# Reading a nanobody interface on a bacterial dehydratase

A phenylalanine projects from a helix in the middle of this site, surrounded by hydrophobic side chains of the nanobody. It belongs to the target, a beta-hydroxyacyl-ACP dehydratase from Gammaproteobacteria.

Target sequence: MQFSIPRDHPALPGHFPGQPIVPGVLLLERVFAAIAARAPVAGAAGPWRLPQVKFLQPLLPGQVARVELDGGDGGRWRFRVLRGDALLASGEVRA

Starting nanobody: DVQLVESGGGLVQAGGSLRLSCAASGFTLRAFLMYWGRQAPGKGREWVSGIFSDSDSTAYASSVKGRFTISRDNAKNTLYLQMNNLKPEDTALYYCARLALDDRSGEYEVHQHWGQGTQVTVSS

Backbone model:
Amino acid sequence: MQFSIPRDHPALPGHFPGQPIVPGVLLLERVFAAIAARAPVAGAAGPWRLPQVKFLQPLLPGQVARVELDGGDGGRWRFRVLRGDALLASGEVRA
Amino acid sequence: DVQLVESGGGLVQAGGSLRLSCAASGFTLRAFLMYWGRQAPGKGREWVSGIFSDSDSTAYASSVKGRFTISRDNAKNTLYLQMNNLKPEDTALYYCARLALDDRSGEYEVHQHWGQGTQVTVSS
């Protein structure tokens, strides 16, 4: 699932003035949507836990990123958020 | 106090259309990932559609893609689900939800706050 965050997104003025960077929470929103689209019953289950999340590199507004998912057996998903070959975030979701 | 109130459900013949509304109070709808879920009789709740915290990005379950459209009106703090070409298998109680991320002590937890639901019944 590819995505980009528009420069006029309301979260950007406060994150950070003079250097807008996409907040990590917006990356996680895309991870949740990717899981829900692949597994709608798991997507409606809750609460989800994220025992491991790493934010490794920033995403700037307008840059294209993608979500890659692995697993899904037993409600466990591993995810990566990538910009080209650059790993921006990774972790695990337990639904 | 966070509240979500769904409306617009009803009885409709197969092939028909309905528009569901979800009035949000106690928070700014634009700031959160919002979604619709549904629960058919005797089944678990399933995700239907989501809209991201910007208005240009949406996602759909494969069973509704091309027939349903999620949208929102930020000025009215209201989420919508336009449902077209309805089928009997779309019969369910439809809920909207706000997803909120809670980061405690190096671990994130996703909390879903659901409304009471609105019934959609599609007759053959």

That phenylalanine is target F32. The binder's CDR3 reaches from it to the target strand spanning W48 to P51, while CDR2 meets the helix at target E29 and R30 and the loop around target H9. Numbering is sequential along each chain, with no antibody scheme applied.

All structures and effects here come from comparing computed models, not from measurement. Each variant adds a substitution to the working design, the best one so far.

## CDR2 and CDR1 beside the target's histidine loop

S55D, in CDR2, leaves predicted affinity about where it was. The serine has no consistent partner, whereas the aspartate rests against target H9 and forms a salt bridge with target R30. Elsewhere, binder R45 gains a backbone hydrogen bond to target V41, but binder W47 loses target P40 and G43. The gains and losses may cancel, and the substitution is not kept.

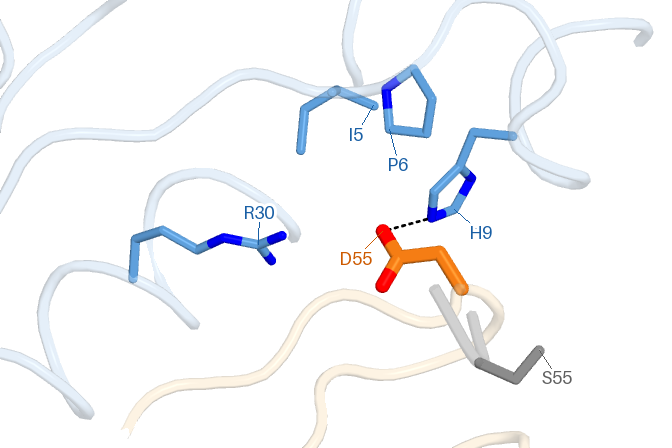
S55D near target P6, H9 and R30, with the old binder laid onto the new pose, the old side chain gray, the new one orange and target residues blue. Here and below, any dashes link polar atoms that lie close in one sampled model; the text goes by what most predictions agree on, which may be fewer bonds.

R30Y, in the binder's CDR1, is neutral in silico. The arginine lies against target P10, while the tyrosine finds no lasting contact and the pose shifts. That contact with the proline appears to contribute little, and the working design is unchanged.

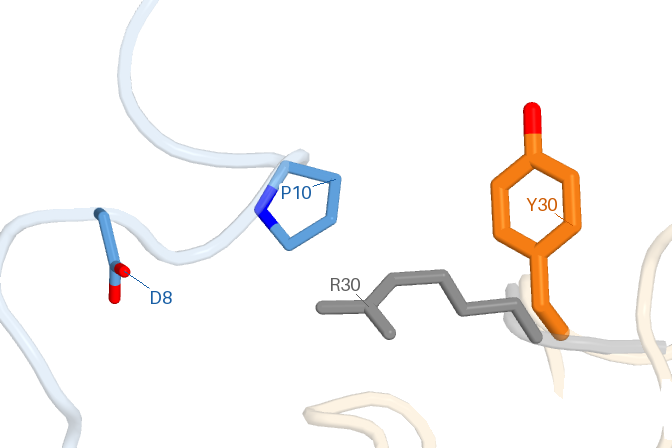
Binder substitution R30Y beside target D8 and P10.

With S53N in CDR2, computed binding goes down. The serine hydrogen-bonds to target H9 and E29, but the asparagine variant cannot be placed reliably on the target. Asparagine can also form hydrogen bonds, so its extra length may be the difficulty.

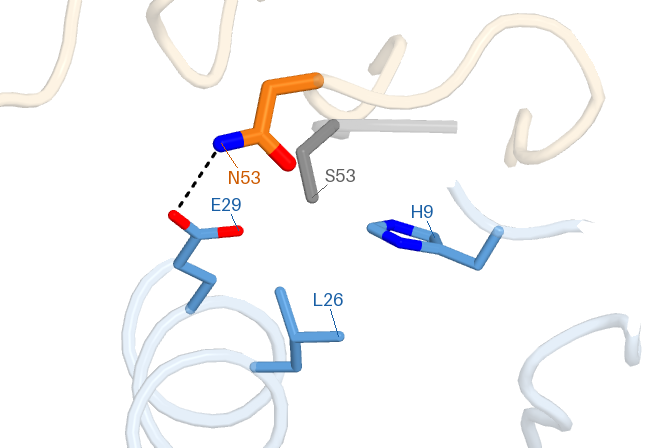
S53N among target H9, L26 and E29.

S57R, further along CDR2, is expected to hurt. The serine makes a hydrogen bond with target R30, and the variant has no dependable pose. Bringing a positive charge up to a target arginine is a plausible cause, though no contacts are available to confirm it.

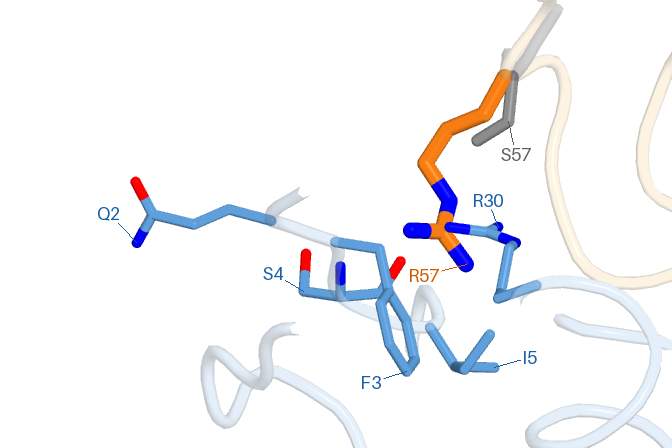
S57R laid onto the earlier design's pose, with target Q2 to I5 and R30.

## CDR3 along the target backbone

Q112R decreases predicted affinity. The binder's glutamine hydrogen-bonds to the backbone of target G43 and A45, and with arginine the binding arrangement becomes uncertain. A neutral amide may fit this loop better than a longer, charged group.

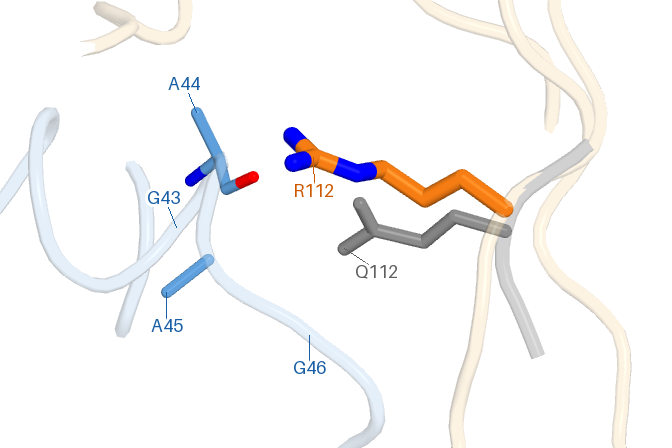
Q112R laid onto the earlier design's pose, beside target G43 to G46.

The predicted effect of V110Q is strongly negative. The valine nestles against target F32 and W48 while its backbone hydrogen-bonds to that of W48. The variant yields no trustworthy pose. A polar amide probably suits this aromatic surface poorly, and valine's preference for an extended backbone may also be missed.

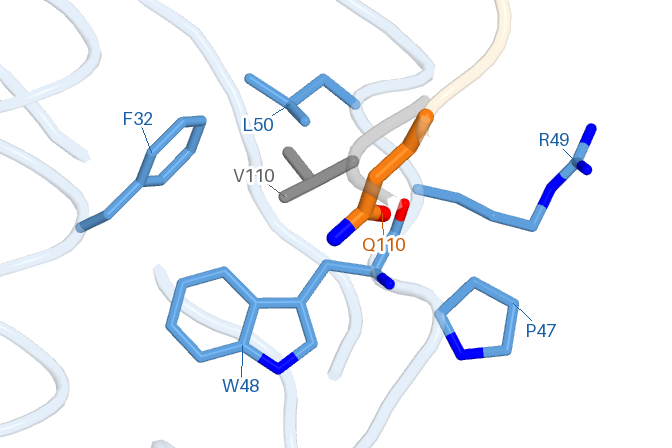
V110Q laid onto the earlier design's pose, with target F32 and P47 to L50.

## The CDR2 and CDR3 flanks of the site

S53V, in CDR2, underperforms by a wide margin in silico. Valine lacks the hydroxyl that serine offers to target H9 and E29, and no clear placement emerges for the variant. A branched, nonpolar group would likely crowd the glutamate while leaving it short of a hydrogen-bond partner.

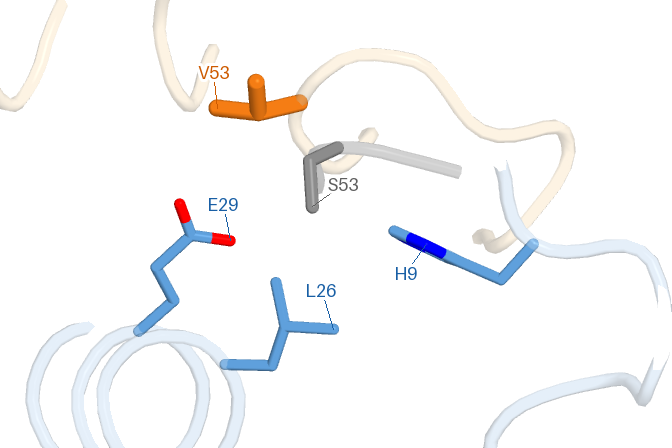
S53V with target H9, L26 and E29.

Computed binding goes down with E107W in CDR3. The glutamate sits against target P51. Tryptophan often stacks well on proline, but this variant has no reliable pose, so contacts cannot explain the loss. The starting nanobody is still the working design.

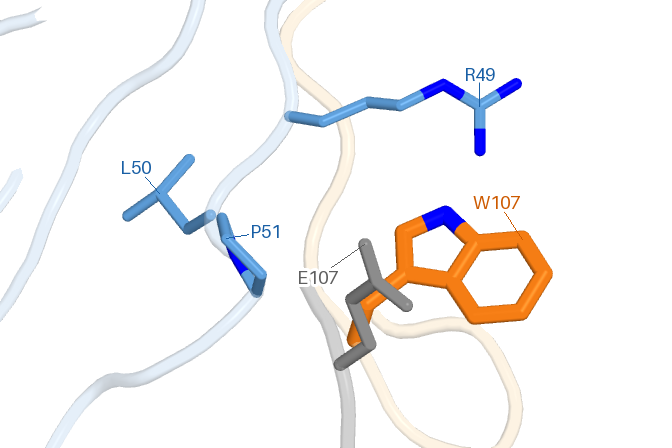
E107W next to target R49, L50 and P51.

With D54G in CDR2, predicted affinity increases. The aspartate contacts target P6 and H9 and forms a salt bridge with target R30. Glycine only grazes target H9 and P10, but the neighboring binder S55 now settles against target P6.

Giving up a salt bridge can therefore be worthwhile. Glycine allows backbone angles that are difficult for other residues, which may let this loop sit more comfortably. D54G enters the working design.

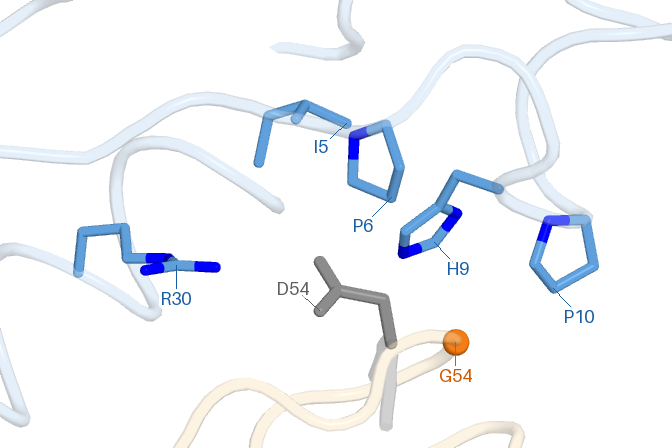
D54G amid target P6, H9, P10 and R30.

S55D, now made alongside G54, has a positive predicted effect. The serine touches only target P6, while the aspartate keeps that contact and adds target H9 and a salt bridge to target R30. Binder Y35 and Q112 also come against target F32, as binder E46 and W47 release target P40.

The same substitution is neutral beside D54. One reading is that adjacent aspartates repel each other or compete for the arginine, whereas a lone aspartate is well placed at 55. The working design becomes D54G/S55D.

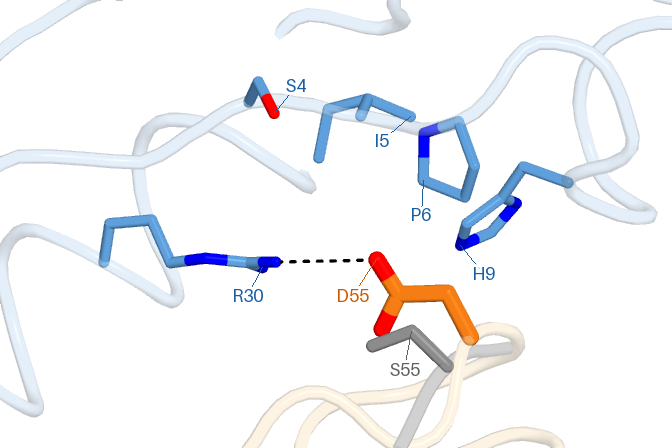
S55D with target S4, I5, P6, H9 and R30.

## The target's strand and helix face

E109R, in CDR3, underperforms the working design in silico. The glutamate forms a salt bridge with target R49 in the starting complex, but in the working design it simply lies against target P47. Arginine puts a positive charge close to R49, making repulsion a likely cause. Binder Y35 and Q112 also lose touch with target F32.

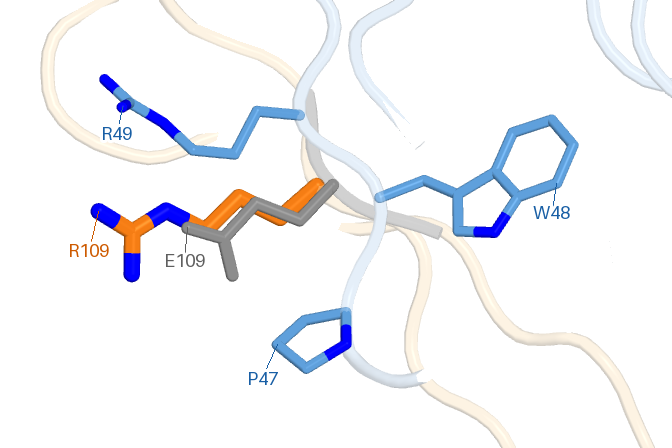
E109R opposite target P47, W48 and R49.

F52P, in CDR2, sends computed binding sharply down. The phenylalanine spreads over target E29, R30 and A33, while proline reaches only R30. Binder R30 picks up a salt bridge to target D8, which evidently does not compensate. Proline covers less of the helix and may also strain the binder's backbone.

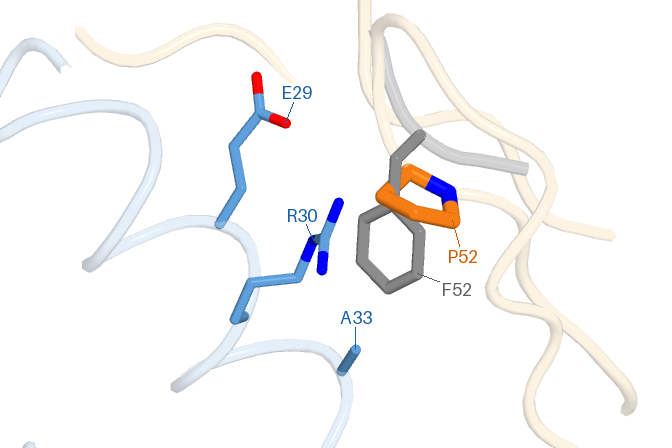
F52P against target E29, R30 and A33.

Predicted affinity holds steady with E109M. Methionine retains the glutamate's contact with target P47 and also lies along target R49. The position seems not to need a negative charge, but the added packing from a flexible chain brings no clear gain, so the glutamate stays.

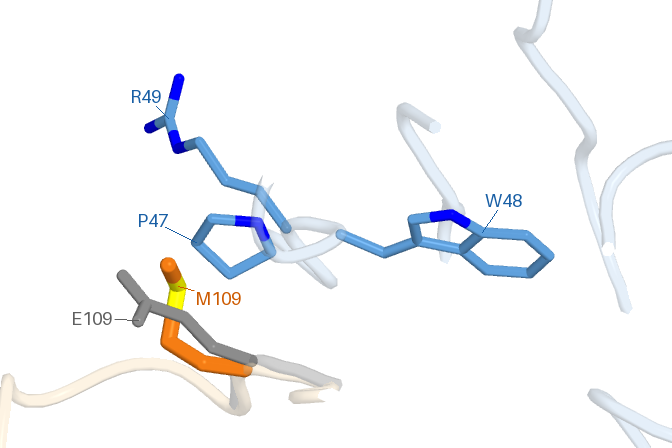
E109M alongside target P47, W48 and R49.

L101W, in CDR3, makes little difference to computed binding. The leucine fits against target V25 and L28, whereas tryptophan merely brushes target V25 and E29. Binder E109 gains contact with target R49, which might offset the looser packing, or the position may simply be tolerant. Leucine is retained.

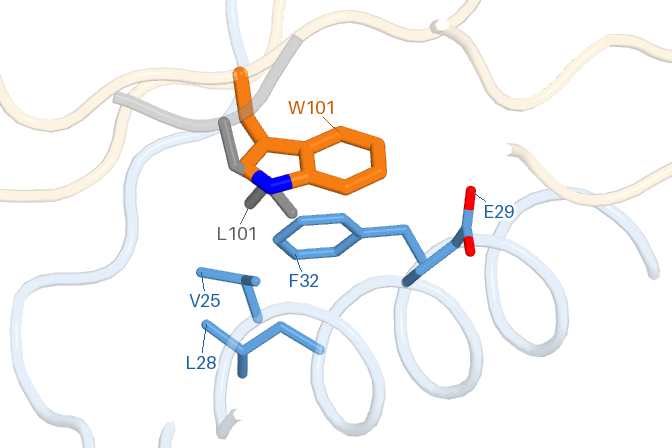
L101W near target V25, L28, E29 and F32.

S53H is expected to hurt considerably. In the working design, the serine makes backbone hydrogen bonds to target H9 and E29 and a side-chain bond to E29. Histidine keeps the H9 bond and a side-chain bond to E29, and presses on target L26 and E29, but its backbone bond to E29 is gone. Across the interface, binder V110 loses its packing against target W48.

Together with asparagine and valine, this suggests a space that suits only a small side chain, even when a larger one can hydrogen-bond.

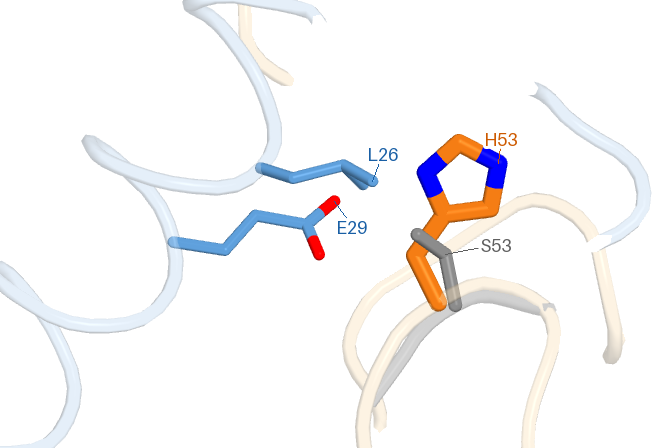
S53H beside target L26 and E29.

F52I brings a large decrease in predicted affinity. Like proline, isoleucine keeps target R30 but gives up target E29 and A33. Binder Y35 also leaves target F32, and binder D55 leaves target H9. Hydrophobicity alone appears insufficient, and the breadth of the flat ring is probably what fits the helix.

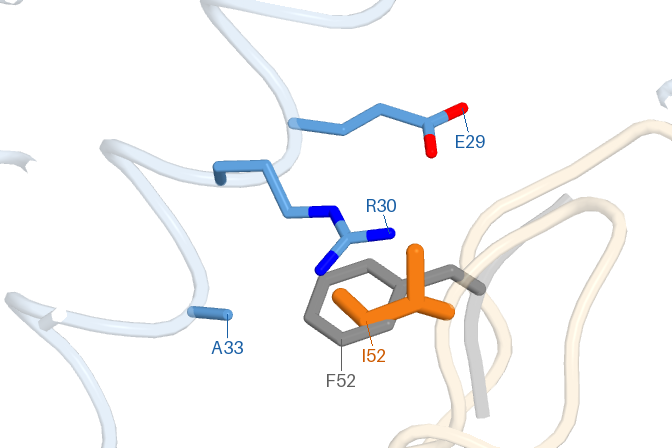
F52I facing target E29, R30 and A33.

E109F outperforms the working design in silico. Where glutamate touches only target P47, phenylalanine covers both P47 and R49. In the binder's framework, W47 trades target A37 for F32 and A33.

Methionine at 109 reaches the same target residues without a predicted gain, so shape may be what matters. A rigid aromatic ring can lie flat on a proline and offer its face to an arginine's positive charge. The working design becomes D54G/S55D/E109F.

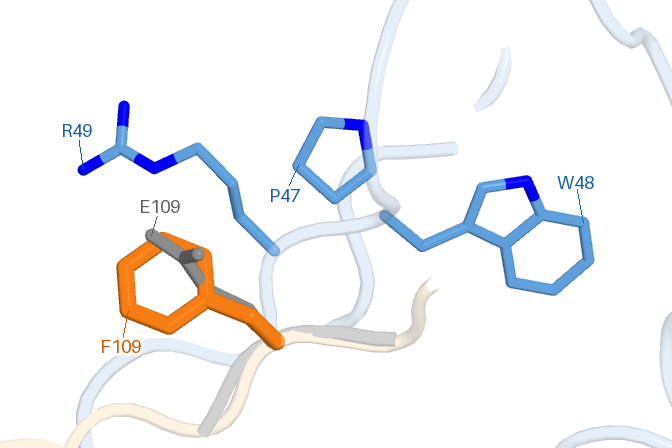
E109F with target P47, W48 and R49.

## Around the target's central phenylalanine

For L33K, in CDR1, the predicted effect is strongly negative. The leucine rests on target E29. Lysine touches both E29 and target A33 but forms no salt bridge with the glutamate, and binder Y35 and W47 lose target F32. Burying a charge without a well-placed partner may be the cost, and leucine stays.

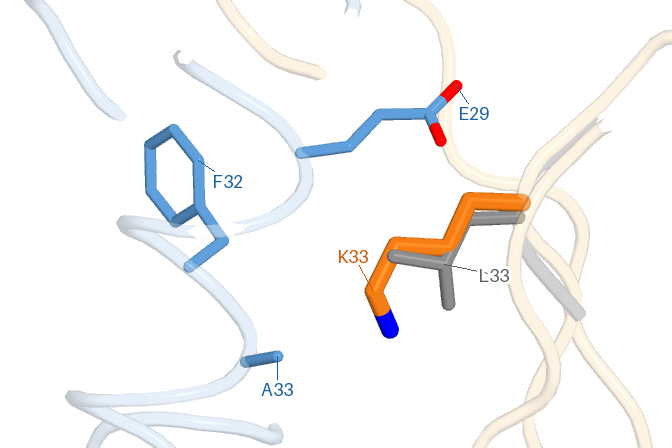
L33K near target E29, F32 and A33.

Computed binding goes far down with Q112L in CDR3. In the working design the glutamine lies against target F32, whereas leucine only skims target A44 and A45. Binder W47 loses target F32 and A33, and binder R45 loses its backbone bond to target V41. Since arginine also underperforms here, glutamine's particular length and neutral polarity may help seat this part of the interface.

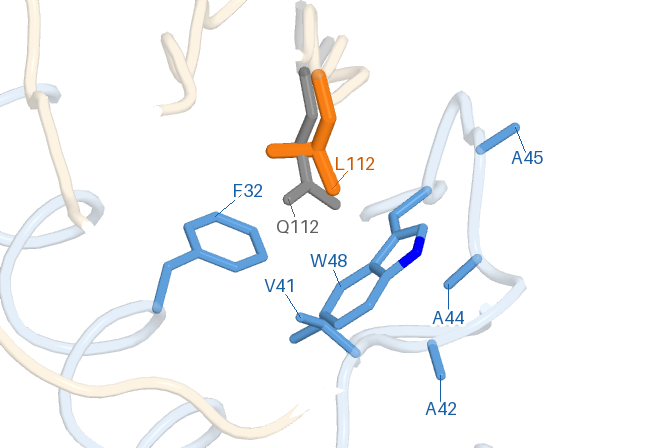
Q112L with target F32, V41, A44, A45 and W48.

## The interface as a whole

The best design overall is D54G/S55D/E109F. It far outperforms the starting nanobody in silico, and its interface is predicted with confidence.

Final sequence: DVQLVESGGGLVQAGGSLRLSCAASGFTLRAFLMYWGRQAPGKGREWVSGIFSGDDSTAYASSVKGRFTISRDNAKNTLYLQMNNLKPEDTALYYCARLALDDRSGEYFVHQHWGQGTQVTVSS

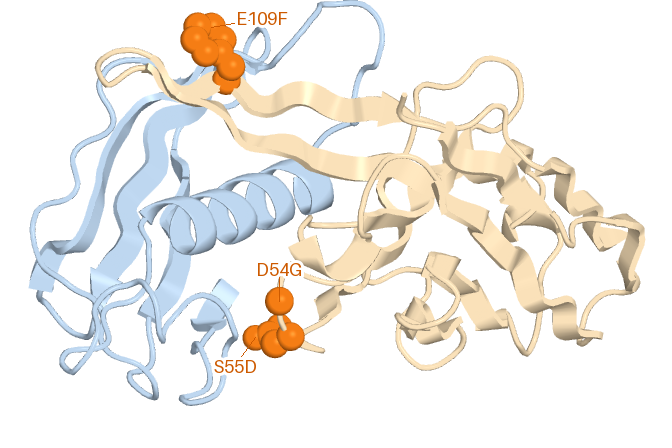
The whole final complex, with the target pale blue, the binder pale orange and the side chains that differ from the start as orange spheres.

The predictions favor a binder that encloses target F32 with uncharged side chains, here Y35, W47, L99, V110 and Q112. Binder Y108 and V110 tie CDR3 to the backbone of target L50 and W48. Beside them, an aromatic ring at binder position 109 is preferred over target P47 and R49, while binder E107 supplies the salt bridge to that arginine in the final model.

In CDR2, the models prefer a broad aromatic ring at 52, a small hydroxyl at 53 for target E29, and glycine at 54 followed by aspartate at 55. That aspartate still rests on target P6 and H9 in the final complex, although its salt bridge is no longer seen. Binder positions 30 and 101 each tolerate the one replacement tried.

The predictions argue against positive charge at binder positions 33, 57, 109 and 112, against more bulk at 53 or 107, and against a polar amide at 110. They also disfavor trading binder F52 or Q112 for an aliphatic side chain, which suggests that this target rewards the right shape more than hydrophobicity alone.